The binder, an antibody Fv, covers a stretch of strand and the neighbouring loops and helices on UPF0231 protein Shewmr7_3366 from Shewanella sp. This surface mixes charged and hydrophobic side chains.

Target sequence: MEYEFRRNSLTGTYLASFSMDHEVLGQWFSEELGPELAKIQQVLDIIKDIQAGKRDSWRLIGGDLTLDLDEEQARIYANALGFEQEYELEESMSLYDAESEAYCGLEDLEEALLSWYKFVEKGR

Starting design: VH: QVQLVQSGAEVKKPGSSVKVSCKASGYTFTDYYISWVRQAPGQGLEWIGGILPKKGRTNYNAKFQGRVTITVDKSTTTAYMELSSLRSEDTAVYFCARAREPTGPGSLAVWGQGTTVTVSS VL: DIQMTQSPSSLSASVGDRVTITCKASQSIDYNLAWYQQKPGKAPKFLIYAASNRASGVPDRFSGSGSGTDFTLTISSLQPEDFATYFCQQSYDEPYTFGQGTKLEIK

Here is the predicted structure of the unmutated complex.
């Protein structure tokens, strides 16, 4: 999982881009998580709690994307993503599934979040 | 068709226990979190706790910690909620409900019909 | 615990009216908000998830909005079957608390 962070000097906005198979993480970092240091730290703290066995899971719902954390992995997916009973959307699901969700390990997400924190902190 | 069918009404004395069952069908039982929610007469809804059957992972509202036990039987796809040391204020309708999302608590997409538990002397 | 406060506690309206019910959280819960409809003697019915997404089979007249601490459920044109009690629920942190409910009655 590879990523690049940028600050748009014209607007002052912060942008994240992730490699193939993880593109939706860029949208989640940029548009759902955003450049709020306290929010970034909250997600990092939850990951630490899960790794330490103090918490089993956490679901953070954004405007368009949801972050699901559990003991094994992180999953980011579109809020509209159907579960189990949407086989009539197979053609649409192929498009949505390929573009609308990503998985990574908790450690990989943790590293990306720490990097985002430092990037945002420096640009303040 | 996803269904949750609960056990019948119970009348209990203070200090006793009740165990309510919730039979699930129409989906992969082990993949979805089941919550228990109660509603006292004329009152709102209160989350009690839940379980992810695949892991046996339980979570409880601290208000009920020490009095509630939530379990599953995977072979019968049935969840159970046992509430002990019953008081009159435990009189309520008890619901089981399944999460919309797999693997964890979330919005409650499918509900059982409810089980009335009456605690009276 | 995250407190969920609904307003109004009860509301009288006529068929065809537009109705807005609010739900306020004691802290930010982002979009971790669901709405349920409950009729007397029945289990709650799943209505809205992720603050604004309609559950399967829910009519277009129901819409949800908001984020953070302030959320609304709007019914654009009341039908006879919409007279019920409505609950919001947060799924942000344990315990997953409900609002106290808003009873919608026929005027």
């Amino acid at each position: 999982m590879e990523y690049e962070f940028r600050r748009n000097s014209l607007t002052g906005t912060y942008l994240a881009s992730f490699s193939m198979d993880h593109e939706v993480l860029g949208q989640w970092f940029s548009e759902e998580l955003g450049p709020e240091l306290a929010k970034i730290q909250q997600v990092l703290d939850i990951i630490k709690d899960i790794q330490a066995g103090k918490r089993d899971s956490w679901r953070l719902i954004g405007g368009d994307l949801t972050l699901d954390l559990d003991e094994e992995q992180a999953r980011i997916y579109a809020n509209a993503l159907g579960f189990e009973q949407e086989y009539e959307l197979e053609e649409s699901m192929s498009l949505y599934d390929a573009e609308s969700e990503a998985y990574c390990g908790l450690e990989d997400l943790e590293e990306a979040l720490l990097s985002w924190y430092k990037f945002v902190e420096k640009g303040r | 068709q996803v269904q949750l069918v609960q056990s019948g009404a119970e009348v209990k004395k203070p200090g006793s226990s009740v165990k309510v069952s919730c039979k699930a069908s129409g989906y992969t039982f082990t993949d979805y979190y089941i919550s228990w929610v109660r509603q006292a007469p004329g009152q709102g809804l209160e989350w009690i706790g839940g379980i992810l059957p695949k892991k046996g992972r339980t979570n409880y509202n601290a208000k009920f910690q020490g009095r509630v036990t939530i379990t599953v039987d995977k072979s019968t796809t049935t969840a159970y909620m046992e509430l002990s040391s019953l008081r009159s204020e435990d009189t309520a309708v008890y619901f089981c409900a399944r999460a919309r999302e797999p693997t964890g608590p979330g919005s409650l997409a499918v509900w059982g019909q409810g089980t009335t538990v009456t605690v009276s002397s | 615990d995250i407190q969920m406060t609904q307003s109004p506690s009860s509301l009288s309206a006529s068929v065809g009216d537009r109705v807005t019910i609010t739900c306020k959280a004691s802290q930010s819960i982002d979009y971790n908000l669901a709405w349920y409809q409950q009729k007397p003697g029945k289990a709650p019915k799943f209505l809205i998830y992720a603050a604004s997404n309609r559950a399967s089979g829910v009519p277009d007249r129901f819409s949800g909005s908001g984020s953070g601490t302030d959320f609304t459920l709007t019914i654009s044109s009341l039908q006879p079957e919409d007279f019920a009690t409505y609950f919001c629920q947060q799924s942000y942190d344990e315990p997953y608390t409900f609002g106290q409910g808003t009873k919608l009655e026929i005027k």

All structures and changes in binding described here are computed predictions, not measurements. Numbering is sequential along each chain. Each design is compared with the reference, the best so far, which is initially the starting design.

## Design 1

What follows from heavy-chain Arg100→Phe with light-chain Asp30→Val and Asn53→Thr?

Result: A predicted loss. In CDR-H3, Phe100 still lies against target Phe83 but cannot reproduce arginine's hydrogen bonds to the target backbone at Asn79 and Leu81. Val30 gives up a salt bridge to target Lys39, and Thr53 makes no lasting contact. The binder shifts, and no single mutation can be blamed.

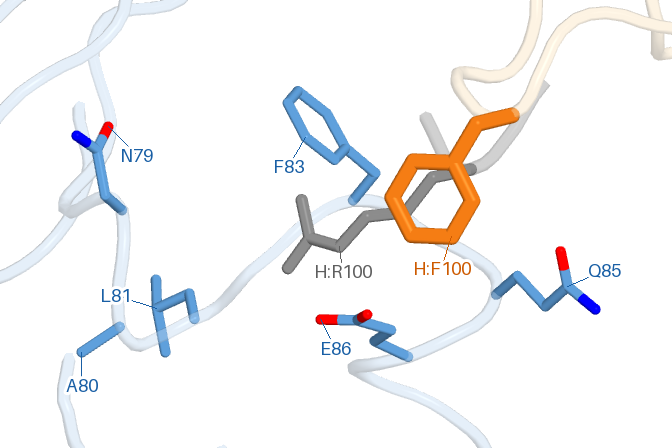
Heavy-chain Arg100→Phe, old side chain gray and new orange, with target Asn79, Leu81, Phe83 and Glu86 in blue. Only one of the repeated predictions is pictured each time, with dashes for its possible hydrogen bonds; the text follows the consensus of the predictions, so the two can differ.

## Design 2

How does heavy-chain Arg57→Lys in CDR-H2 fare?

Result: It is inferior by the score. Lysine keeps the salt bridges to target Asp56 and Glu71, but the binder moves and heavy-chain Arg100 trades its original backbone partners for target Phe83. The cost may therefore be indirect.

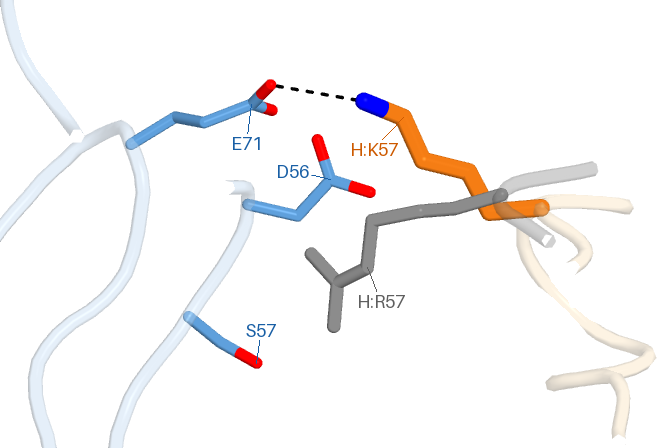
Heavy-chain Arg57→Lys with target Asp56, Ser57 and Glu71.

## Design 3

What does heavy-chain Pro102→Arg do in CDR-H3?

Result: It is predicted to impair binding. The backbone hydrogen bond to target Arg59 survives, but proline's packing against target Phe83 disappears and the binder repositions. The rigid ring may also help shape the loop.

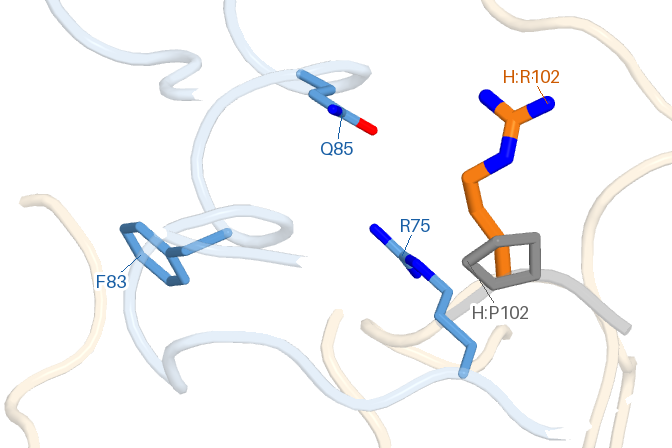
Heavy-chain Pro102→Arg with target Arg75, Phe83 and Gln85.

## Design 4

What comes of light-chain Asp30→Ser in CDR-L1?

Result: A predicted gain, making this the reference. Aspartate's salt bridge to target Lys39 and contact with Leu60 give way to a hydrogen bond to the backbone of target Ile61. A small, neutral hydroxyl plausibly suits this strand better than a carboxylate.

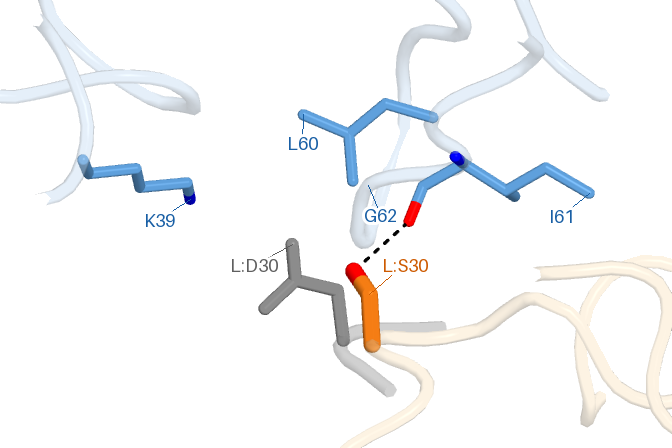
Light-chain Asp30→Ser with target Lys39, Leu60 and Ile61.

## Design 5

How do heavy-chain Pro105→Arg and light-chain Asn53→Ile perform together?

Result: The pair is slightly superior by the score, and both carry forward. Proline's backbone bond to target Arg59 is replaced by arginine's salt bridge to target Asp56 and hydrogen bond to Ser57. In CDR-L2, Ile53 rests on target Phe83, where asparagine only grazes the surface nearby. The binder also shifts, and either mutation could be responsible.

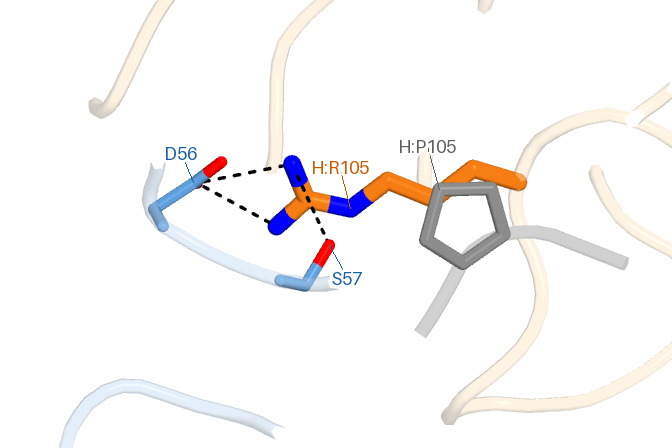
Heavy-chain Pro105→Arg with target Asp56 and Ser57.

## Design 6

What is the effect of heavy-chain Arg57→Met?

Result: A predicted loss. Methionine still contacts target Asp56 but, being uncharged, cannot form the salt bridge to target Glu71, which probably contributes.

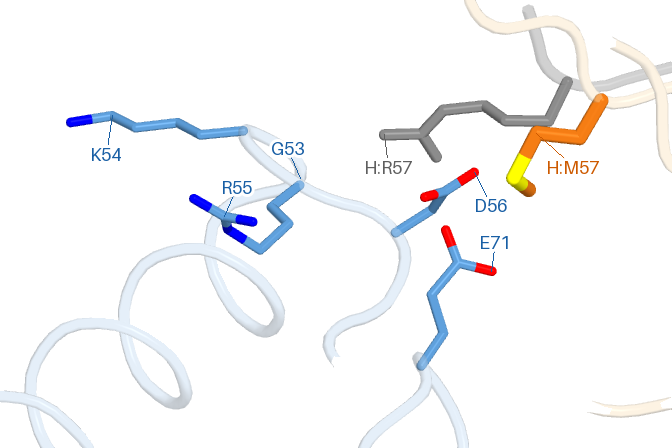
Heavy-chain Arg57→Met with target Asp56 and Glu71.

## Design 7

What happens with heavy-chain Glu101→Asp plus light-chain Tyr31→Arg?

Result: Predicted binding is about level, so the reference stays. The shorter acid still pairs with target Arg59. Arg31, like tyrosine, bonds backbone to backbone with target Ile61 and lies along Ile61, Gly62 and Gly63, suggesting that these contacts need no aromatic ring.

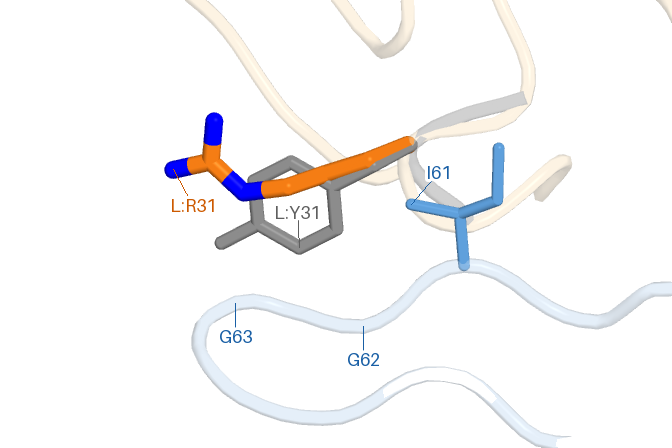
Light-chain Tyr31→Arg with target Ile61, Gly62 and Gly63.

## Design 8

How does light-chain Ile53→Phe compare?

Result: It is predicted to improve binding slightly and joins the reference. The broader ring keeps contact with target Phe83 and also reaches target Asn79, a likely source of the small gain.

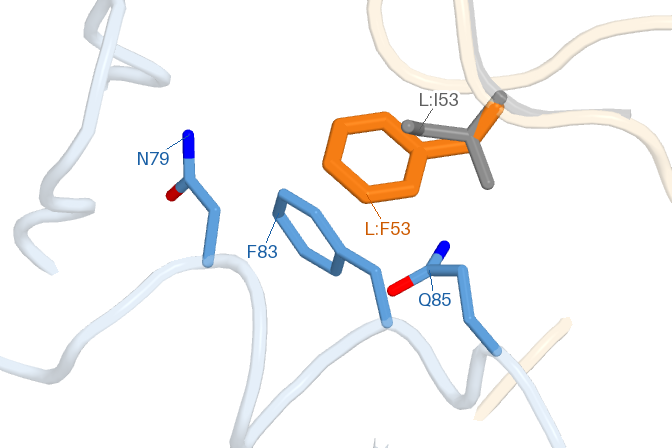
Light-chain Ile53→Phe with target Asn79, Phe83 and Gln85.

## Design 9

What do heavy-chain Arg100→Asn and Gly104→Ile do alongside light-chain Tyr31→Arg?

Result: The combination is inferior by the score. The shorter Asn100 loses arginine's packing on target Phe83 and hydrogen bond to its backbone. Ile104 adds packing against target Arg59 and Asp68, while Arg31 keeps its backbone bond but misses target Gly63. Losing Arg100 is a plausible cause, though not an isolated one.

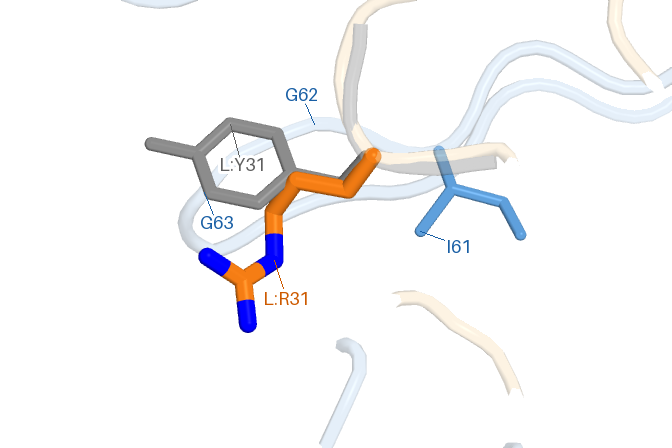
Light-chain Tyr31→Arg beside target Ile61, Gly62 and Gly63.

## Design 10

What if heavy-chain Glu101→Asp accompanies light-chain Tyr31→Arg and Tyr92→Phe?

Result: A slight predicted gain, and all three enter the reference. Asp101 and Arg31 preserve their predecessors' contacts. In CDR-L3, Phe92 drops tyrosine's hydrogen bond to target Gln42 but stays against target Trp58 and Leu60. Heavy-chain Arg100 gains a bond to the backbone of target Gly82. Design 7 hints that Phe92 matters, but its reference differs, and the contacts offer no clear explanation.

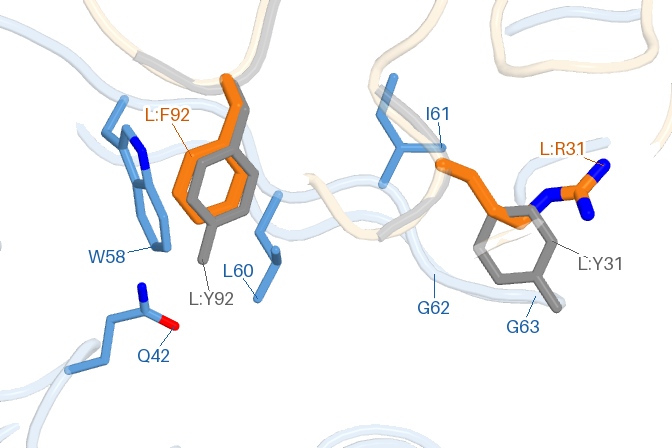
Light-chain Tyr31→Arg and Tyr92→Phe with target Gln42, Trp58, Leu60 and Ile61.

## Design 11

Where does light-chain Asn32→Ser in CDR-L1 lead?

Result: To a predicted loss. Asparagine hydrogen-bonds to the target backbone at Arg59 and Ile61, whereas serine seems too short and only brushes them. Neighbouring light-chain Ser30 loses its bond to target Ile61 too.

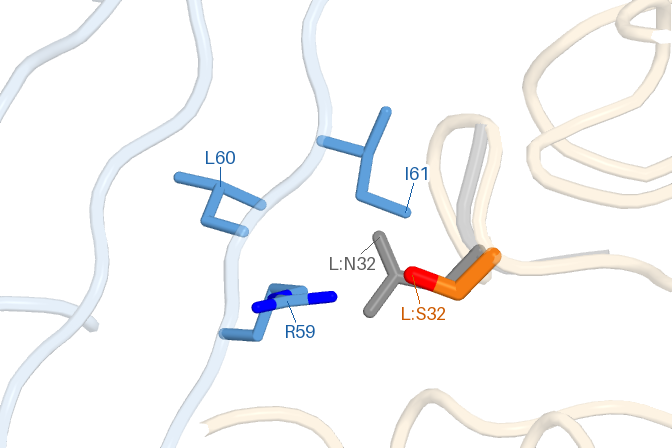
Light-chain Asn32→Ser with target Arg59, Leu60 and Ile61.

## Design 12

How do heavy-chain Arg57→Lys and Thr103→His fare with light-chain Asn32→Gln?

Result: Together they are predicted to impair binding. Lys57 lacks the salt bridge to target Glu71. His103 trades threonine's hydrogen bonds to target Arg59 and Asp68 for contact with Asp68 and a bond to the Leu69 backbone. Gln32 keeps asparagine's bonds, but its extra length may displace light-chain Arg31, whose backbone bond to target Ile61 breaks. These effects cannot be separated.

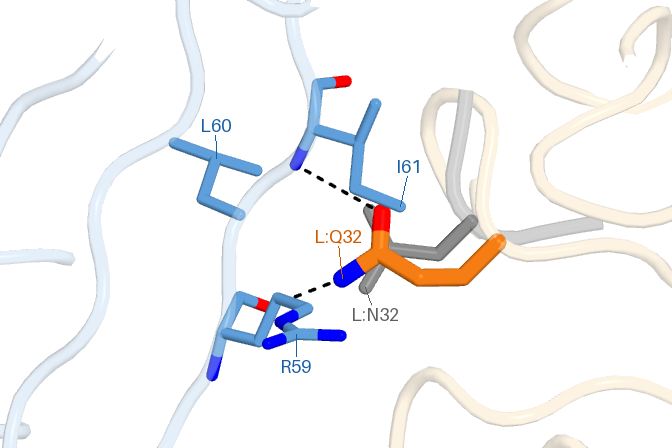
Light-chain Asn32→Gln with target Arg59, Leu60 and Ile61.

## Design 13

What comes of heavy-chain Arg100→Trp and Arg105→Thr with light-chain Asn32→Tyr?

Result: A large predicted loss. The binder cannot be placed reliably, so its new contacts are unknown. Bulky rings replace two side chains that bond to the target backbone, and threonine removes the charge facing target Asp56. Any of these could contribute.

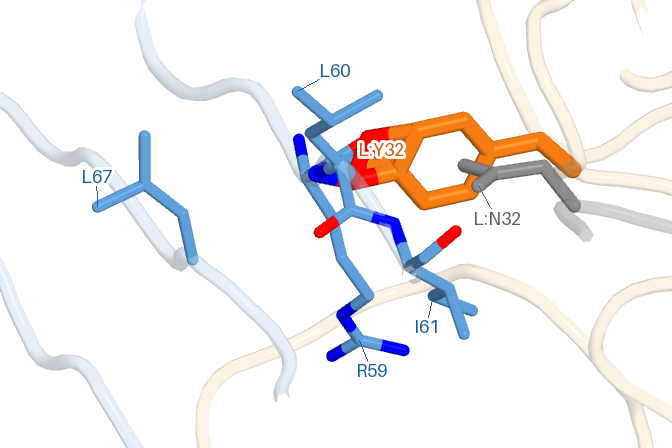
Light-chain Asn32→Tyr with target Arg59, Leu60, Ile61 and Leu67.

## Design 14

What does light-chain Phe92→Arg do?

Result: This design is far inferior by the score. Arginine keeps the contacts with target Trp58 and hydrogen-bonds to target Gln42, but no longer packs against Leu60. Light-chain Ser30 and heavy-chain Arg100 each lose a bond to the target backbone. This hydrophobic patch appears to prefer an aromatic ring to a charge.

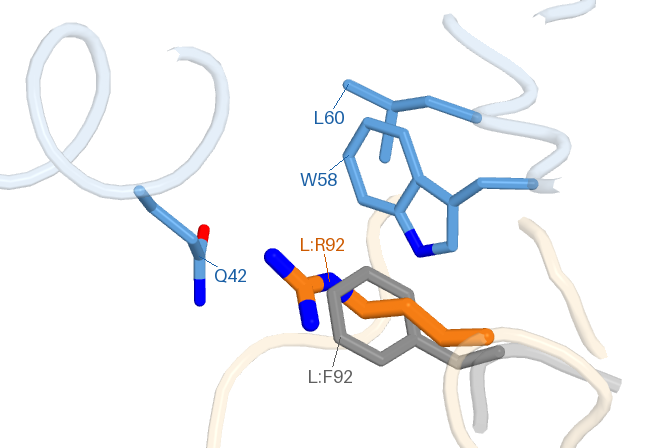
Light-chain Phe92→Arg with target Gln42, Trp58 and Leu60.

## Design 15

How does heavy-chain Arg105→Tyr compare?

Result: It roughly ties by the score and is not kept. Tyrosine replaces the salt bridge to target Asp56 with a hydrogen bond and packing, so a positive charge seems optional here.

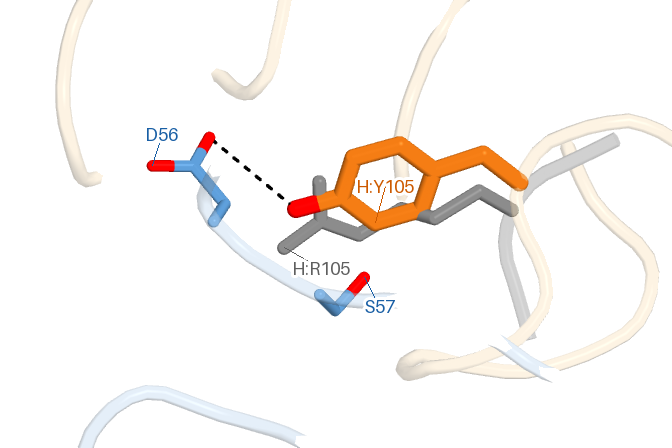
Heavy-chain Arg105→Tyr with target Asp56 and Ser57.

## Design 16

What follows from heavy-chain Gly104→Ala in CDR-H3?

Result: Predicted binding is essentially unchanged, and the reference stands. Both residues only skim target Arg59, so the added methyl group apparently contributes little.

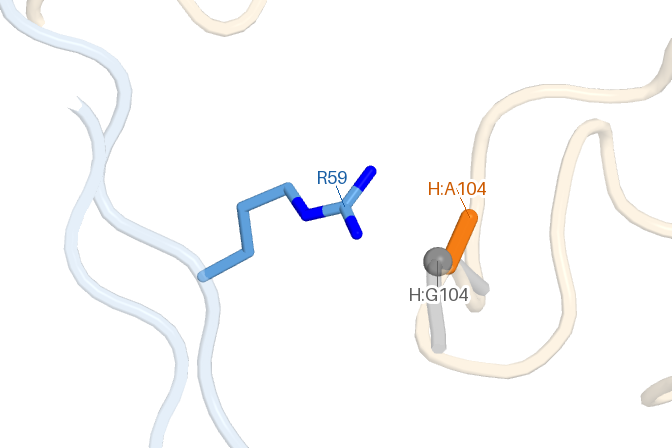
Heavy-chain Gly104→Ala with target Arg59.

## What the predictions favor

The best overall is Design 10, a large predicted gain over the start. It carries heavy-chain Glu101→Asp and Pro105→Arg, with light-chain Asp30→Ser, Tyr31→Arg, Asn53→Phe and Tyr92→Phe.

Final design: VH: QVQLVQSGAEVKKPGSSVKVSCKASGYTFTDYYISWVRQAPGQGLEWIGGILPKKGRTNYNAKFQGRVTITVDKSTTTAYMELSSLRSEDTAVYFCARARDPTGRGSLAVWGQGTTVTVSS VL: DIQMTQSPSSLSASVGDRVTITCKASQSISRNLAWYQQKPGKAPKFLIYAASFRASGVPDRFSGSGSGTDFTLTISSLQPEDFATYFCQQSFDEPYTFGQGTKLEIK

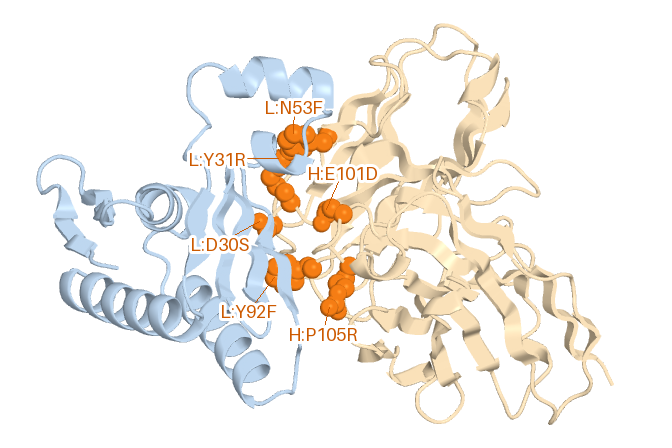
The final complex, with the target pale blue, the binder pale orange and side chains that differ from the start as orange spheres.

The predictions favor compact polar side chains that reach the target backbone at Arg59 and Ile61, namely light-chain Ser30 and Asn32. Between them, position 31 bonds through its own backbone and accepts tyrosine or arginine. Aromatic rings are favored at light-chain 92, against target Trp58 and Leu60, and at light-chain 53, against target Asn79 and Phe83.

On the heavy chain, the favored set is Arg57 facing target Glu71, Arg100 bonding to the target backbone around Phe83, an acid at 101 facing target Arg59, and arginine or tyrosine at 105 beside target Asp56. The predictions disfavor replacing heavy-chain Arg57, putting arginine at heavy-chain 102 or light-chain 92, and shortening light-chain Asn32. Enlarging that asparagine or replacing heavy-chain Arg100 also looks risky, though that evidence comes only from combined mutations.